The target is a ubiquitin-like domain-containing protein from Flavobacteriaceae, possibly represented here by a single domain. Its binding site spans an exposed β-strand, the neighbouring helix and the acidic loop that follows it. The binder was a nanobody, numbered sequentially along its chain.

Target sequence: MADVTVNFKHPTDGRVISVTLDDSMTGQEVIGELIANEFVPASSEGYNIAIKGGRQLTNGKTLLENEVKDNDTIRVIPATDAGNITF

Starting nanobody: QVQLQESGGGLVQAGGSLRLSCAVSGSISSAQSMDWYRQAPGKQRELVASLMSLGMIAYADSVKGRFTITRDNAKNTVYLQMNSLKPEDTAVYYCHALRRPRDPSLPAEHYWGQGTQVTVSS

All structures and binding effects described here were computed, not measured. Initially, the binder's CDR2 paired backbone to backbone with target strand residues S18 and T20, while CDR1 and CDR3 met target E33, A36, N37 and E38. Each mutant was made from the incumbent, the best design up to that point, and compared with it.

## Mutant 1

With M52W, L54R and Y59V in CDR2, predicted binding was improved. Binder M52 had rested only against target N37, whereas the broad tryptophan ring also reached V19 and E33, bridging strand and helix. R54 gave up leucine's contact with target M25 but formed a salt bridge to E33, and V59 kept the backbone hydrogen bond to S18. Wider packing and charge pairing may both have helped. All three changes were carried forward.

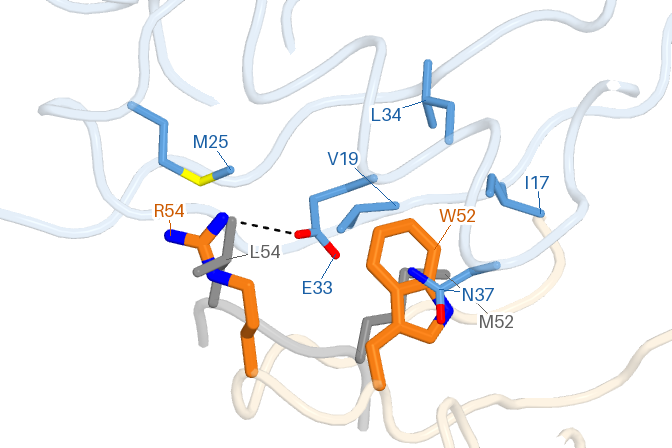
M52W and L54R near target V19, M25, E33 and N37, with old side chains gray, new ones orange and target residues blue. Throughout, dashed lines are the polar contacts of just the one model drawn; some don't hold up in repeat predictions, and the text doesn't count them.

## Mutant 2

Q32M, M56V, V59M and L98G greatly reduced predicted binding, leaving no reliable model of the complex. Binder M56 had lain against target L21, M25 and E33, a reach that valine may lack. Glycine removed the side chain covering target N37 and E38, and M32 could not reproduce glutamine's hydrogen bond to N37.

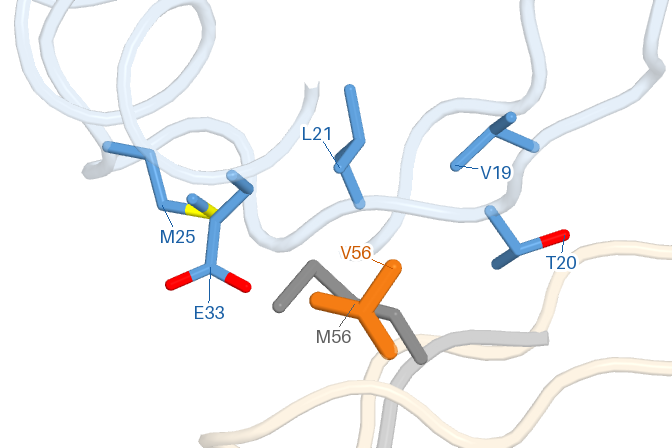
M56V beside target V19, L21, M25 and E33.

## Mutant 3

The mutant carrying A58G, V59A, L98R and A108G was predicted to bind far more weakly, and its placement was uncertain. Binder A58 and A108 had only grazed the target. Trimming positions 58 and 59 may have loosened the pairing strand, while arginine, despite target E38 nearby, may have fitted poorly in leucine's place.

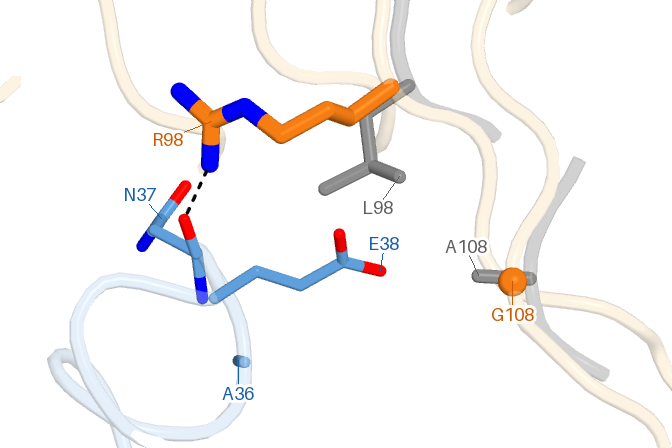
L98R and A108G near target A36, N37 and E38.

## Mutant 4

Predicted binding fell steeply with W52Y, A58S and L98I, and no dependable binding geometry emerged. The chemistry was fairly conservative, but tyrosine offers less surface than the tryptophan spanning target V19, E33 and N37. Isoleucine branches earlier than leucine, and serine put a hydroxyl near nonpolar target I17 and V19. Any of these could have mattered.

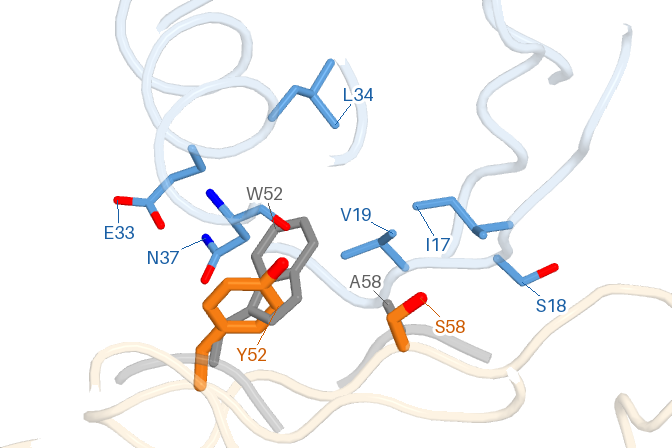
W52Y and A58S, overlaid on the incumbent's pose, near target I17, V19, E33 and N37.

## Mutant 5

A31N in CDR1 and G55D in CDR2 improved predicted binding. Neither position touched the target consistently before or after, and binder R54 lost its packing against target E33, so the contacts did not explain the gain. Both changes entered the incumbent.

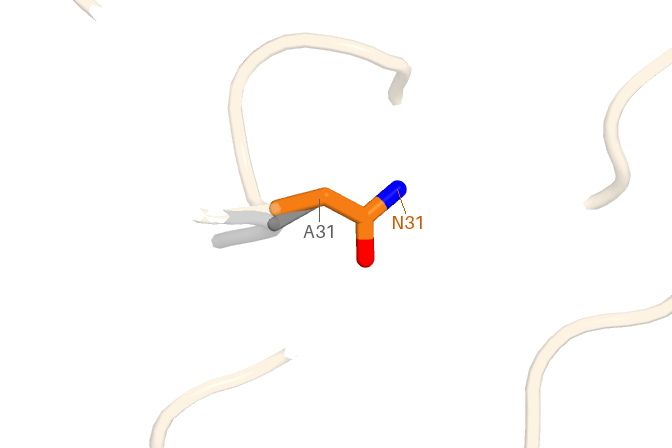
A31N, with no target residue close enough to be drawn.

## Mutant 6

I57T, A58R and R100E produced a large drop in predicted binding, with no trustworthy pose. Binder R100 had hydrogen-bonded to the backbone of target I35 and A36 and paired with E38. Glutamate would lose those bonds and face a like charge, a plausible liability, though the bulky R58 could also have crowded the strand.

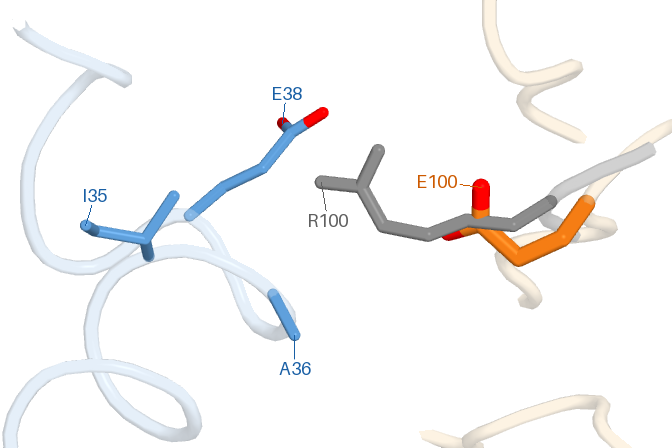
R100E, overlaid on the incumbent's pose, beside target I35, A36 and E38.

## Mutant 7

With S33R and I57R, the nanobody was predicted to bind more weakly. R57 kept the backbone bond to target T20, packed against it and added a salt bridge to D3. R33 reached the backbone of target N37, which serine had only brushed. However, binder Q32 lost its hold on A36 and N37, and binder D61 lost a backbone bond to target V16. These losses may have outweighed the new contacts.

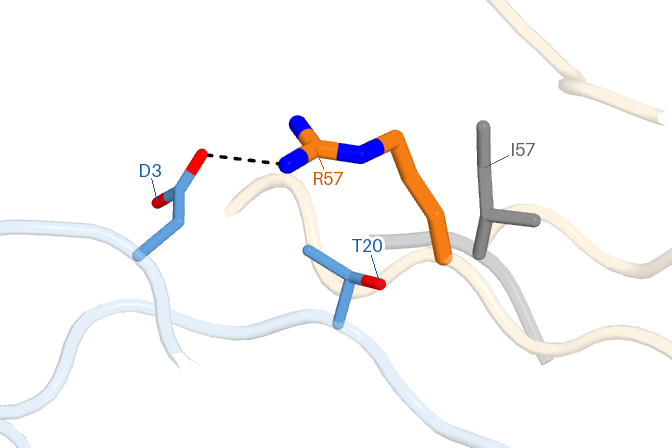
I57R with target D3 and T20.

## Mutant 8

I57Q, A58D, L98W and R100L left predicted binding much reduced and the complex poorly defined. L100 could supply neither arginine's hydrogen bonds nor its charge. D58 brought a carboxylate toward nonpolar target I17 and V19, and W98 may have been too large for leucine's place against N37 and E38.

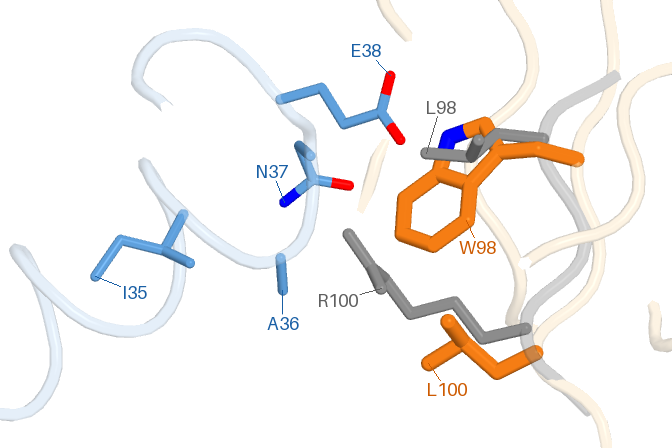
R100L and L98W, overlaid on the incumbent's pose, near target I35, A36, N37 and E38.

## Mutant 9

Far weaker binding was predicted for W52I, I57L, L98Y and R100L, again without a settled pose. In the incumbent, binder W52 touched target I17, V19, E33 and N37, a spread that isoleucine probably could not cover. Two CDR3 contact residues were replaced as well, so the cause remained ambiguous.

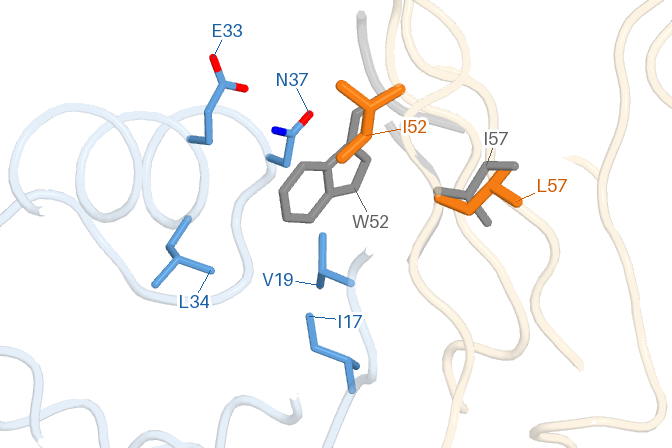
W52I and I57L, overlaid on the incumbent's pose, near target I17, V19, E33 and N37.

## Mutant 10

Q32W, A58M, V59M and L98H sharply reduced predicted binding. M58 gained packing against target I17 and V19, but M59 lost the backbone bond to S18. W32 made no lasting contact where glutamine had held A36 and N37, and H98 traded leucine's packing for a hydrogen bond to N37. The gains apparently could not offset losses at both strand and helix.

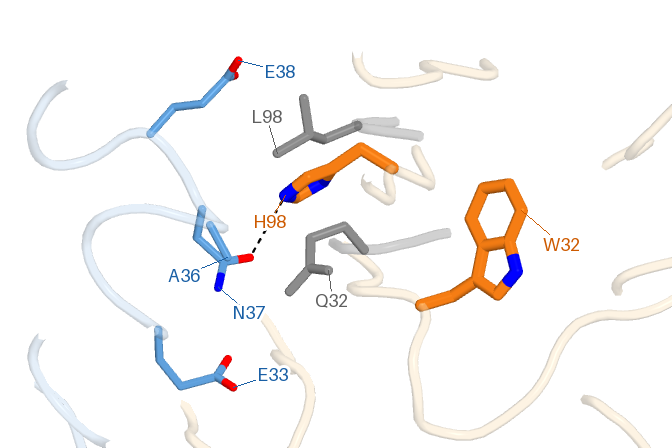
L98H and Q32W near target E33, A36, N37 and E38.

## Mutant 11

Combining S29L, Q32Y and W52M gave much weaker predicted binding. Binder position 29 stayed clear of the target, and Y32, like W32 before it, lost glutamine's contacts. M52 touched only target N37, giving up I17, V19 and E33. This was consistent with tryptophan's breadth being useful, although the change was not isolated.

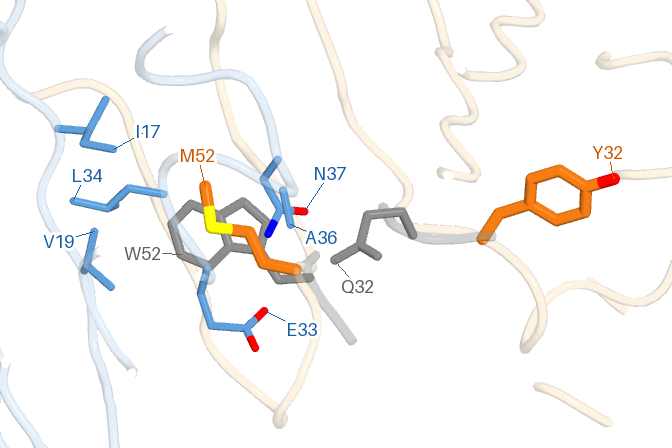
W52M and Q32Y near target I17, V19, E33, A36 and N37.

## Mutant 12

For S33R with A58V, predicted binding was greatly reduced. V58 packed against target I17 and V19, which alanine had hardly reached, although binder W52 lost V19. R33 again bonded to the backbone of target N37, and binder Q32 again lost A36 and N37. The repetition suggested that arginine at 33 displaced its neighbour.

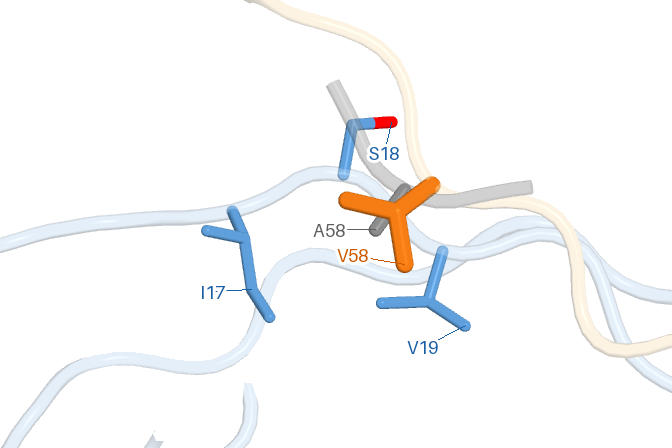
A58V against target I17, S18 and V19.

## Mutant 13

W52Q, V59H and L98Q were together predicted to weaken binding severely, and the binder could not be placed with confidence. Glutamines replaced two large nonpolar side chains that had flanked target N37, probably sacrificing packing. Histidine also has less preference than valine for strand geometry, which may have affected pairing with target S18.

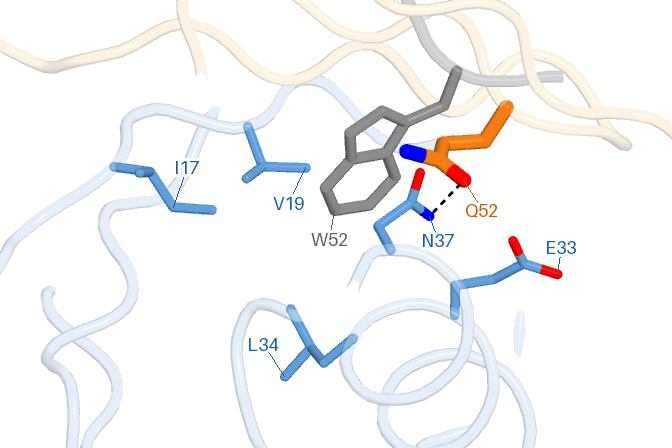
W52Q near target I17, V19, E33, L34 and N37.

## Mutant 14

The CDR3 changes R100S and A108Y lowered predicted binding by a wide margin. S100 lost all of arginine's steady contacts. Y108, reaching further than alanine, packed against target A36 and E38 and bonded to the A36 backbone. It could not replace the salt bridge to E38 or the bond to I35, which suggested that occupying this spot was not enough.

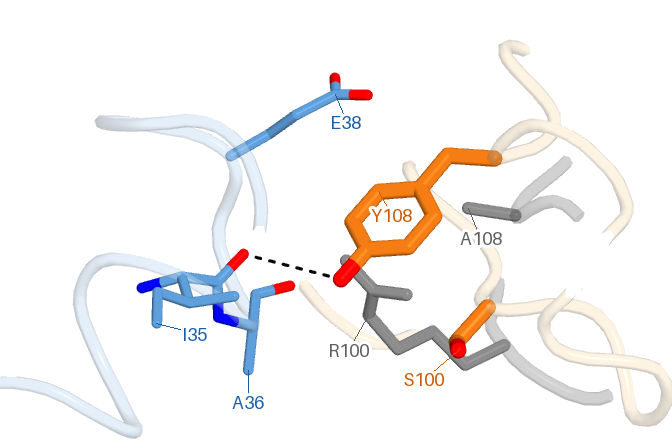
R100S and A108Y beside target I35, A36 and E38.

## Mutant 15

With I57T, R100W and A108Y, predicted binding was far weaker and no convincing pose was found. Tryptophan offered bulk but no positive charge for target E38, and two aromatic rings may have competed for the space beside A36. Threonine could in principle have kept the backbone bond to target T20.

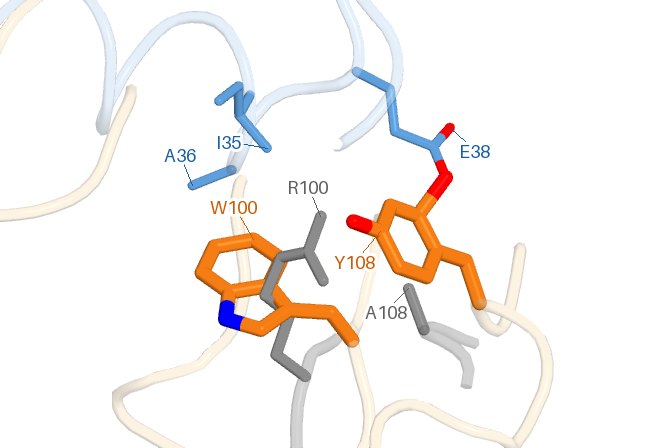
R100W and A108Y near target I35, A36 and E38.

## Mutant 16

The mutant with N31I, S53D, I57R and A58V was predicted to bind more tightly. R57 added its salt bridge to target D3 and packing on T20, while V58 settled against I17 and V19. Binder R54 gained contact with target M25 and a salt bridge to E29, and binder Q32 a hydrogen bond to E33. I31 made no steady contact, and D53 brought a like charge close to target E33, so not every change necessarily helped.

R57 and V58 had each fared poorly alongside S33R. Their showing here suggested that R33 had been the liability. All four changes were kept.

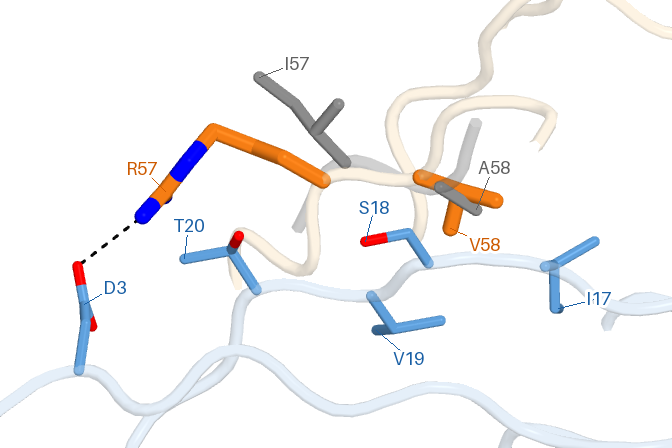
I57R and A58V along target D3, I17, S18, V19 and T20.

## Mutant 17

V59F and H110D reduced predicted binding. F59 preserved the backbone bond to target S18, but D110 lost histidine's hydrogen bond to E38, where an acid would plausibly be repelled. Binder L98 also lost contact with target N37, and framework K64 lost its bond to target N71.

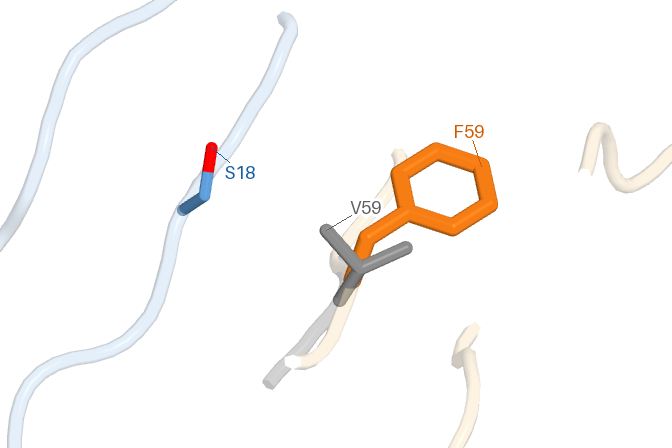
V59F beside target S18.

## What the predictions favor

Mutant 16 was the best design overall, with a confidently modelled interface and far tighter predicted binding than the start. It carried A31I, M52W, S53D, L54R, G55D, I57R, A58V and Y59V.

Final nanobody: QVQLQESGGGLVQAGGSLRLSCAVSGSISSIQSMDWYRQAPGKQRELVASLWDRDMRVVADSVKGRFTITRDNAKNTVYLQMNSLKPEDTAVYYCHALRRPRDPSLPAEHYWGQGTQVTVSS

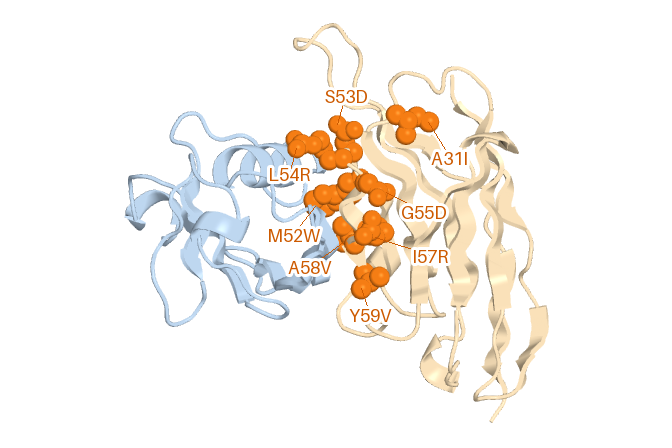
The final complex, with the target pale blue, the binder pale orange and side chains that differ from the start as orange spheres.

Along the target's strand, the predictions favored backbone pairing from binder positions 57 and 59 to T20 and S18, with a compact nonpolar V58 against I17 and V19. Between strand and helix they favored the broad ring of binder W52 and the long, flexible M56.

The target's acids were best met by positive or hydrogen-bonding side chains: binder R57 for D3, R54 for E29, and R100 and H110 for E38. Around target A36 and N37, the preferred partners were binder Q32 and L98, with a small residue at 33.

The predictions disfavored arginine at 33, aromatic rings at 32, acids facing target E38, and the replacements tried for W52, L98 and R100. Because changes always came in groups, these preferences are inferences from recurring patterns.